User: The target is the cytoskeleton-binding toxin CbtA from Escherichia coli.

Target sequence: MKTLPVLPGQAASSRPSPVEIWQILLSRLLDQHYGLTLNDTPFADERVIEQHIEAGISLCDAVNFLVEKYALVRTDQPGFSACTRSQLINSIDILRARRATGLMTRDNYRTVNNITLGKYPEAK

Starting minibinder: LERQARRMRRKIRRAAAVDRRRMRSMTPRQKADALQGVELQLGNQVKAFLLQLEDEAGGNRRGFRRARRSVLREERRQLGALRRIVRRALAQ

This is the structural model for those sequences.
């Protein structure tokens, strides 16, 4: 047995850290739209993710920086090879990723929204 | 650099083998559609790999160019093999 609950609810919803939120959403966005994993990008390194969060970079901008730098092509658009449509992700893509990953719970909603918009909730 | 390029070439070959296995159960049209997706996905993976390799190469431009050529050659080889499979299926 890899895990054994010691107390009822011990395995229940701990709030994911800002880094964990980015890891989950980046993995979803990269796989869904570009066929990449985190390990295919600098975001395999948690320190890189932390630096982006601390710099106030939105999740959308972080992905789109990669798309531009790597000249990535979307894999999820009809007629993709012949189309001149944008290869960037947008806010609708972010919303869909939030829903698909189950992060938009009552307990996490504000934190996930703030982290993905680059508004790290630093109280200082 | 050469060790990383060898690993990437092996990864490309393994991915193509998986794609060939998946195609065995597909119709010719399904194979053609799958090929389009594979080309884009593999292209993205190679682009990301080469840019990170370039950063790691620093000033070793000759070593980077050699590694880049070998990875791109392997990509072209594997995509060419998949294209031939699809072309033969469509000709039937």
């Amino acid at each position: 047995m890899k895990t054994l609950p010691v107390l009822p609810g011990q395995a229940a919803s701990s709030r994911p850290s800002p880094v964990e939120i980015w890891q989950i959403l980046l993995s979803r966005l990269l796989d869904q739209h570009y066929g990449l994993t985190l390990n295919d990008t600098p975001f395999a390194d948690e320190r890189v993710i932390e630096q982006h969060i601390e710099a106030g970079i939105s999740l959308c901008d972080a992905v789109n920086f990669l798309v531009e730098k790597y000249a990535l092509v979307r894999t999820d658009q009809p007629g993709f090879s012949a189309c001149t449509r944008s290869q960037l992700i947008n806010s609708i893509d972010i919303l869909r990723a939030r829903r698909a990953t189950g992060l938009m719970t009552r307990d996490n909603y504000r934190t996930v929204n703030n982290i993905t918009l680059g508004k790290y909730p630093e109280a200082k | 650099l050469e060790r990383q390029a060898r690993r990437m070439r092996r990864k490309i070959r393994r991915a193509a083998a998986v794609d060939r296995r998946r195609m065995r159960s597909m119709t010719p049209r399904q194979k053609a559609d799958a090929l389009q997706g594979v080309e884009l996905q593999l292209g993205n993976q190679v682009k990301a790999f080469l840019l990170q390799l370039e950063d790691e190469a620093g000033g070793n431009r000759r070593g980077f160019r050699r590694a880049r050529r070998s990875v791109l050659r392997e990509e072209r080889r594997q995509l060419g093999a998949l294209r031939r499979i699809v072309r033969r299926a469509l000709a039937q």

Reply: All structures here are models, and the binding effects estimated from them have not been tested in the lab.

User: What happens when the binder has Q to A at position 36, Q to T at position 41 and Q to R at position 52?

Reply: Predicted affinity is about the same, so the starting sequence remains the working design. All three sit on helix 2. Position 36 makes no lasting contact either way, and position 41 still rests against target G35. Arginine at 52 keeps the hydrogen bond to the backbone of target D40, while its packing shifts there from T41.

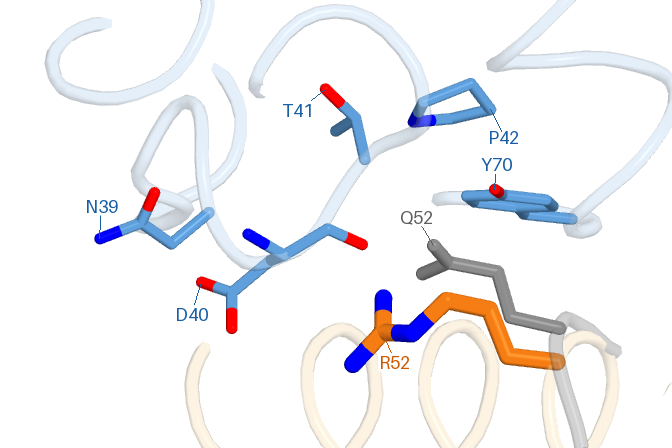
Q to R at position 52, with the old side chain gray, the new one orange, and target residues including D40 and T41 blue. These views use one predicted model apiece and draw its polar contacts as dashes; the text counts only contacts that most of the models share.

User: What about G to T at position 37?

Reply: This variant is more likely to bind, by the model, and becomes the working design. Glycine has no stable contact, whereas threonine grazes target T75, and binder Q41 now packs there too. Replacing a flexible glycine may also steady helix 2.

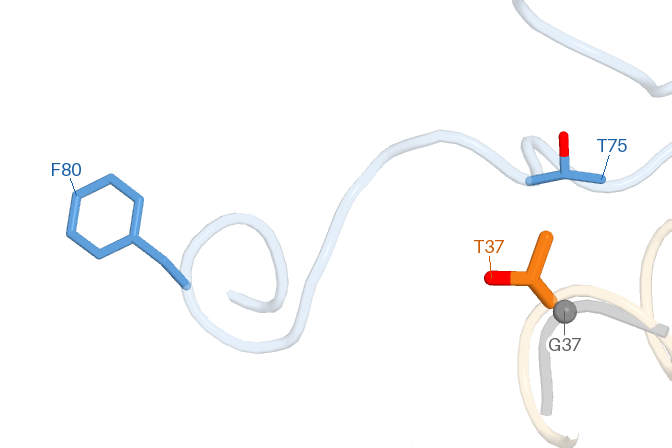
G to T at position 37, with target T75 and F80.

User: And K to R at position 11, A to M at position 48 and Q to M at position 52?

Reply: Predicted affinity is higher, and all three mutations carry forward. On helix 1, position 11 keeps its salt bridge to target D40. Alanine at 48 reaches only target Y70, while methionine also reaches L36, T41 and L72. Position 52 trades its contacts with target D40 and Y70 for packing against T41 and P42. The broader nonpolar contact may help, but no single mutation can be credited.

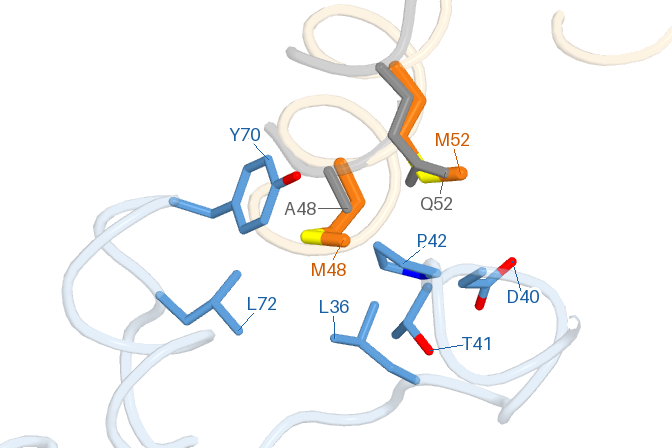
A to M at position 48 and Q to M at position 52, with target L36, T41, P42, Y70 and L72.

User: What does K to M at position 47 do?

Reply: It lowers predicted affinity, so lysine stays. This helix 2 lysine donates a hydrogen bond to the backbone of target A71. Methionine cannot, and only brushes target Y70. The lost bond probably outweighs the packing that binder M52 gains against that tyrosine.

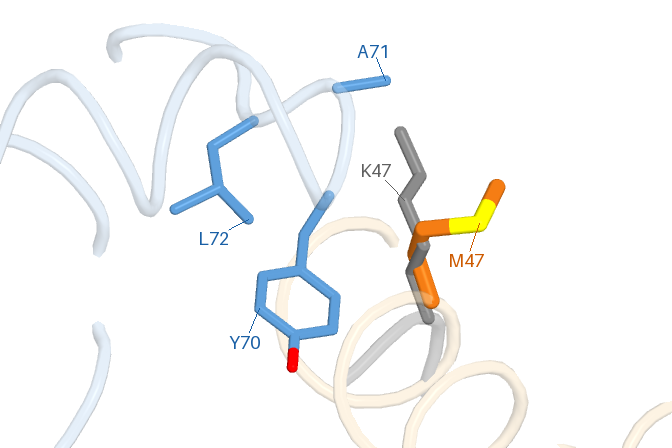
K to M at position 47, with target Y70, A71 and L72.

User: How about R to K at position 11, Q to R at position 41 and L to S at position 51?

Reply: By the model, this variant is less likely to bind, and it is set aside. Position 11 still pairs with target D40, and 51 still meets target Y70. Position 41 keeps target G35 but loses T75, while binder Q36 and T37 gain contacts along that loop. These mixed changes do not clearly explain the decline.

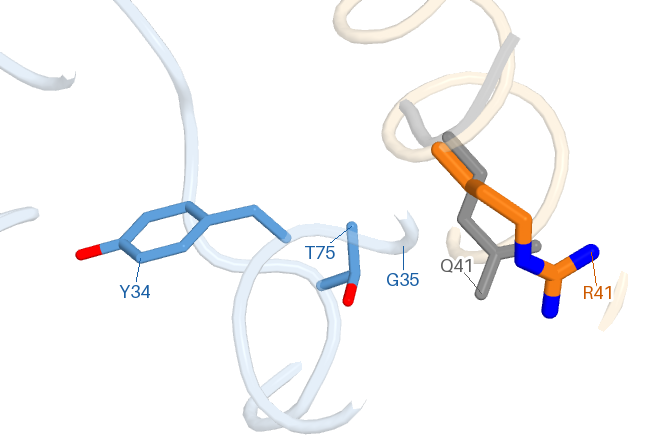
Q to R at position 41, with target Y34, G35 and T75.

User: What comes of Q to I at position 45, M to F at position 48 and M to I at position 52?

Reply: Predicted affinity is far lower, and the working design stands. These helix 2 positions supply a hydrogen bond to the backbone of target G35 and packing across L36, T41, P42, Y70 and L72. After mutation, the binder cannot be placed reliably. Stiffer, branched or aromatic side chains may fit this surface poorly, though no trustworthy contacts confirm that.

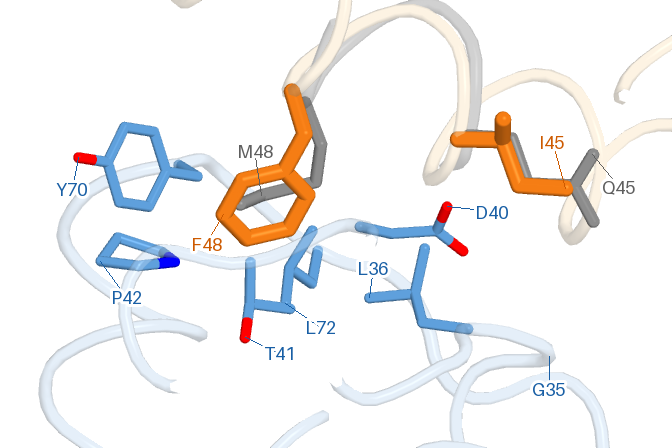
M to F at position 48 and Q to I at position 45, with target G35, L36, Y70 and L72.

User: And Q to M at position 45, M to A at position 48 and L to S at position 51?

Reply: The model makes this variant more likely to bind, and it becomes the working design. Position 45 gives up its bond to target G35 and only skims L36 and D40. Position 48 retreats to target Y70 alone, which serine at 51 also contacts. Meanwhile, binder D55 gains a salt bridge with target K69. Smaller side chains may let the helix settle so that these charges pair, despite the reduced packing.

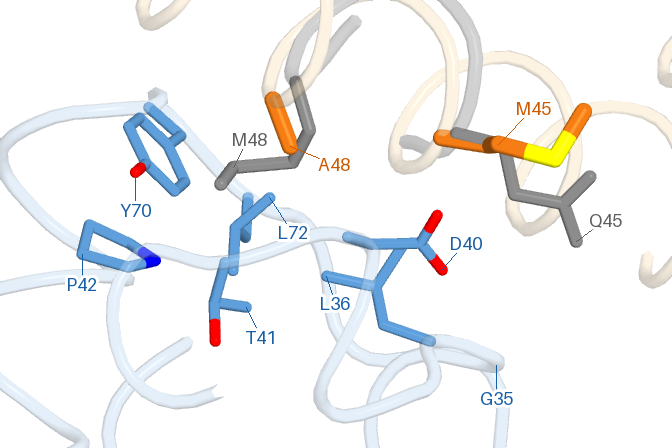
M to A at position 48 and Q to M at position 45, with target G35, L36, D40 and Y70.

User: What about T to M at position 37 with A to V at position 48?

Reply: Predicted affinity hardly moves, and neither is kept. Position 37 remains a glancing contact, and valine meets target Y70 as alanine does. New packing of binder Q36 and L40 against target F80 may offset the loss of binder M52's packing and D55's salt bridge.

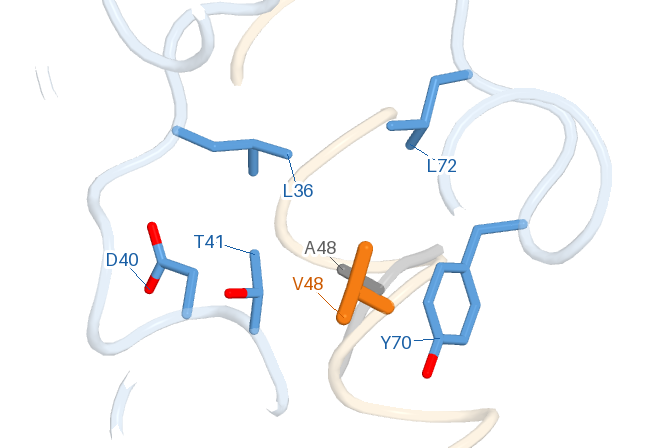
A to V at position 48, with target L36, Y70 and L72.

User: What follows from K to R at position 47 and M to R at position 52?

Reply: Predicted affinity is slightly higher, and both join the working design. Arginine at 47 preserves the bond to the backbone of target A71. At 52, arginine leaves target P42, keeps T41, adds packing against D40 and Y70, and hydrogen bonds to the D40 backbone. A long side chain with a donor tip seems to suit this partly polar patch, although the earlier variant containing binder R52 shows no gain.

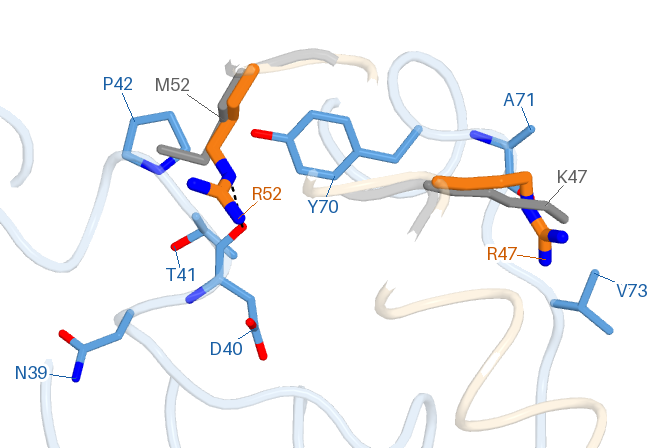
M to R at position 52 and K to R at position 47, with target D40, T41, Y70 and A71.

User: How about M to Y at position 45, R to Y at position 47 and A to T at position 48?

Reply: This variant is far less likely to bind, by the model, and is dropped. No dependable bound arrangement emerges. Removing the arginine that bonds to target A71 may contribute, as may crowding from the aromatic rings, but the effects cannot be separated.

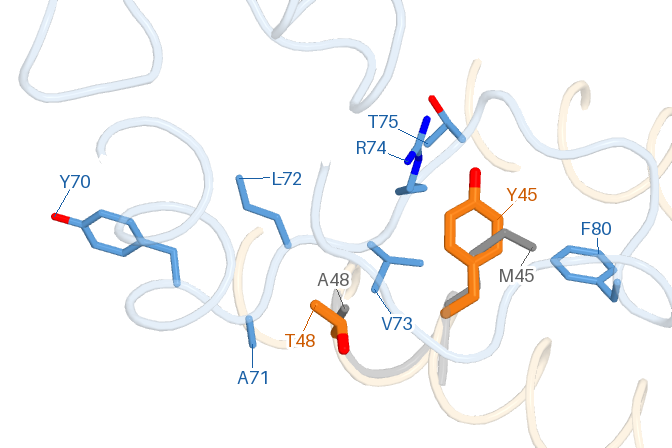
A to T at position 48 and M to Y at position 45, with the old binder overlaid on the new pose and target Y70, L72 and V73.

User: What does Q to R at position 41 do alone?

Reply: Predicted affinity is essentially unchanged, so glutamine stays. The side chain's packing moves from target T75 to G35, while binder R52 switches its backbone partner from target D40 to N39. These look like even exchanges.

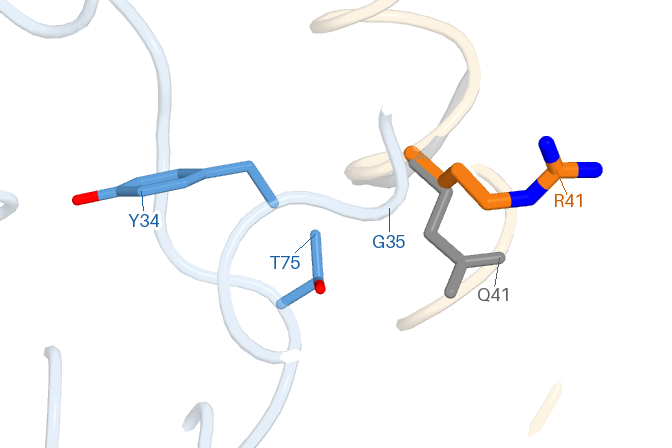
Q to R at position 41, with target Y34, G35 and T75.

User: And R to K at position 11, R to L at position 47 and D to Q at position 55?

Reply: Predicted affinity is much lower, and none carries forward. Lysine preserves the salt bridge to target D40, but leucine cannot hydrogen bond to target A71, and neutral glutamine makes only faint contact with target K69 in place of a salt bridge. Binder R52 also loses some packing. Losing both polar links is a plausible cause, consistent with the methionine result at 47.

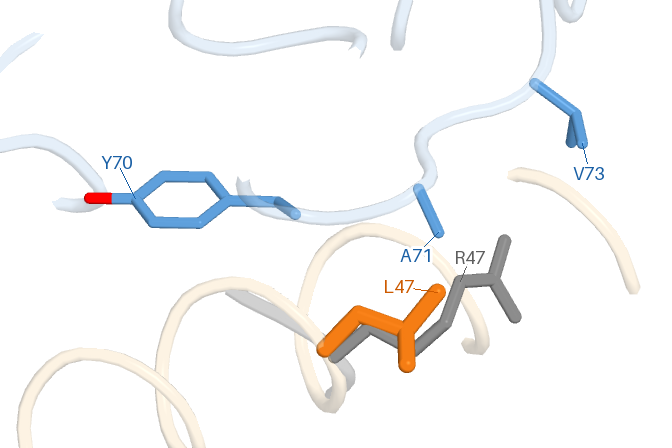
R to L at position 47, with target Y70, A71 and V73.

User: What about Q to A at position 41 and A to I at position 48?

Reply: The model finds this variant about as likely to bind, so the working design holds. Position 41 shifts from target T75 to G35. Isoleucine extends beyond target Y70 to L36 and L72, but binder R52 loses its hold on target D40 and T41. Extra packing at one position may come at a neighbor's expense.

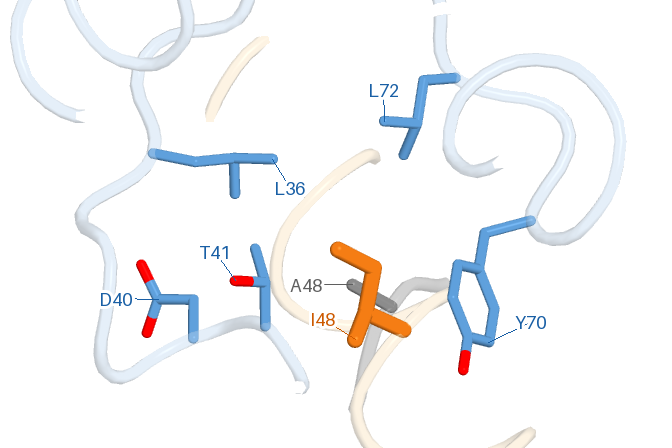
A to I at position 48, with target L36, Y70 and L72.

User: What happens with N to D at position 44 and A to M at position 48?

Reply: Binding is far less likely, by the model, and both are discarded. Binder N44, on helix 2, hydrogen bonds to the backbones of target Y34 and V73 and nestles against L36 and L72. The variant has no reliable placement. Aspartate lacks the amide's donor group and puts a charge beside those leucines. Since methionine at 48 is tolerated earlier, position 44 is the likelier cause, though it is not isolated.

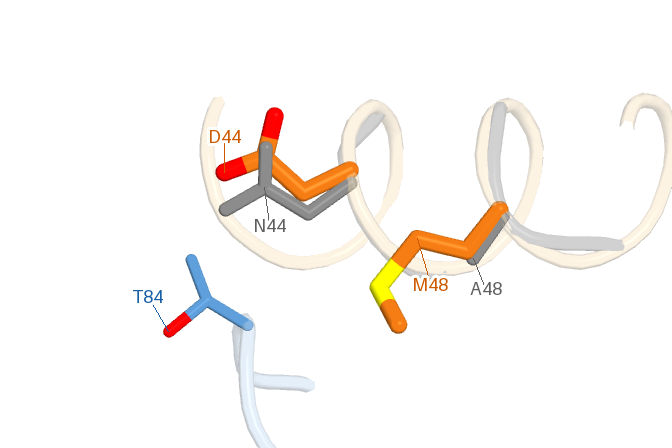
N to D at position 44 and A to M at position 48, with the old binder overlaid on the new pose and target T84.

User: How about Q to L at position 36, T to Q at position 37 and R to L at position 52?

Reply: Predicted affinity is lower, and the working design is retained. Position 36 stays marginal, while positions 37 and 47 gain bonds to the backbones of target T75 and Y70, respectively. Leucine at 52 lies against target T41 and P42 but loses D40 and Y70. That loss may matter, although nonpolar methionine serves in earlier working designs, so the explanation is incomplete.

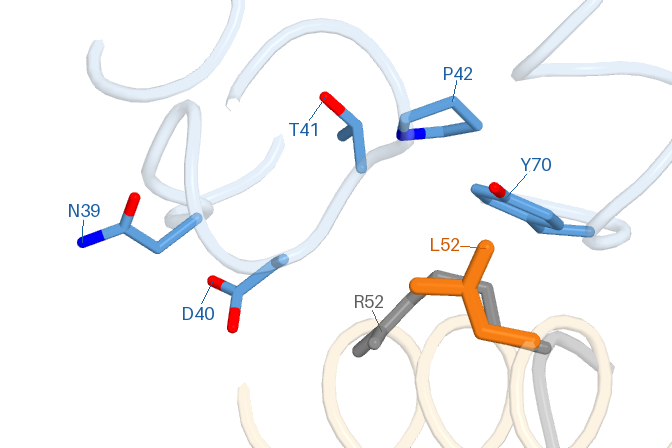
R to L at position 52, with target D40, T41, P42 and Y70.

User: And S to G at position 25, Q to E at position 30 and M to R at position 45?

Reply: Predicted affinity stays about level, and these are not adopted. Positions 25, on helix 1, and 30, on helix 2, make no persistent target contact before or after. Arginine at 45 turns a light touch into a salt bridge with target D40, but binder R11 loses its own, so one pairing apparently replaces another.

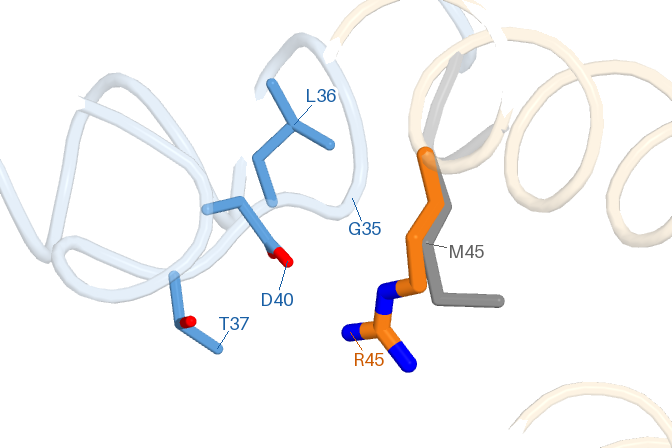
M to R at position 45, with target G35, L36 and D40.

User: Which design is best overall?

Reply: The working design, whose predicted affinity is far higher than the start's, carries R11, T37, M45, R47, S51 and R52: LERQARRMRRRIRRAAAVDRRRMRSMTPRQKADALQTVELQLGNMVRAFLSRLEDEAGGNRRGFRRARRSVLREERRQLGALRRIVRRALAQ

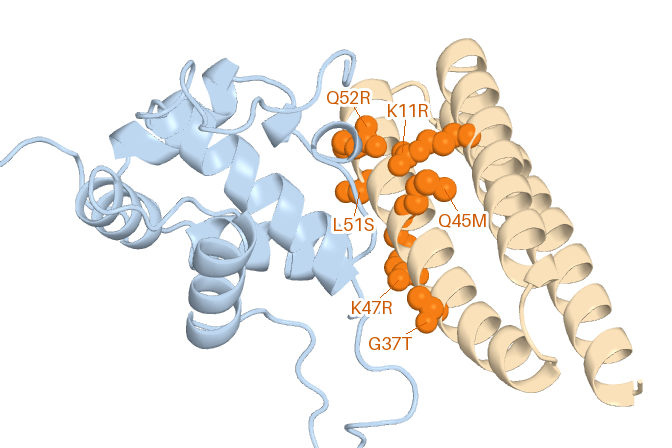
The final complex, with the target pale blue, the binder pale orange, and side chains that differ from the start as orange spheres.

User: What does this target want from a binder?

Reply: The predictions favor a helix that offers hydrogen bonds to the target's backbone: asparagine at 44 for target Y34 and V73, arginine or lysine at 47 for target A71, and, less decisively, arginine at 52 for target D40. They also favor complementary charges, with a basic residue at 11 facing target D40 and aspartate at 55 facing target K69.

For packing, binder L40, which is never varied, covers target V73 and T75, and threonine is preferred to glycine at 37. Small side chains at 48 and 51 suffice against target Y70, while position 41 tolerates several kinds.

The predictions argue against nonpolar replacements at 47. With less certainty, because the mutations come in groups, they also discourage a negative charge at 44, losing the charge at 55, and combining aromatic and branched side chains around 45 and 48.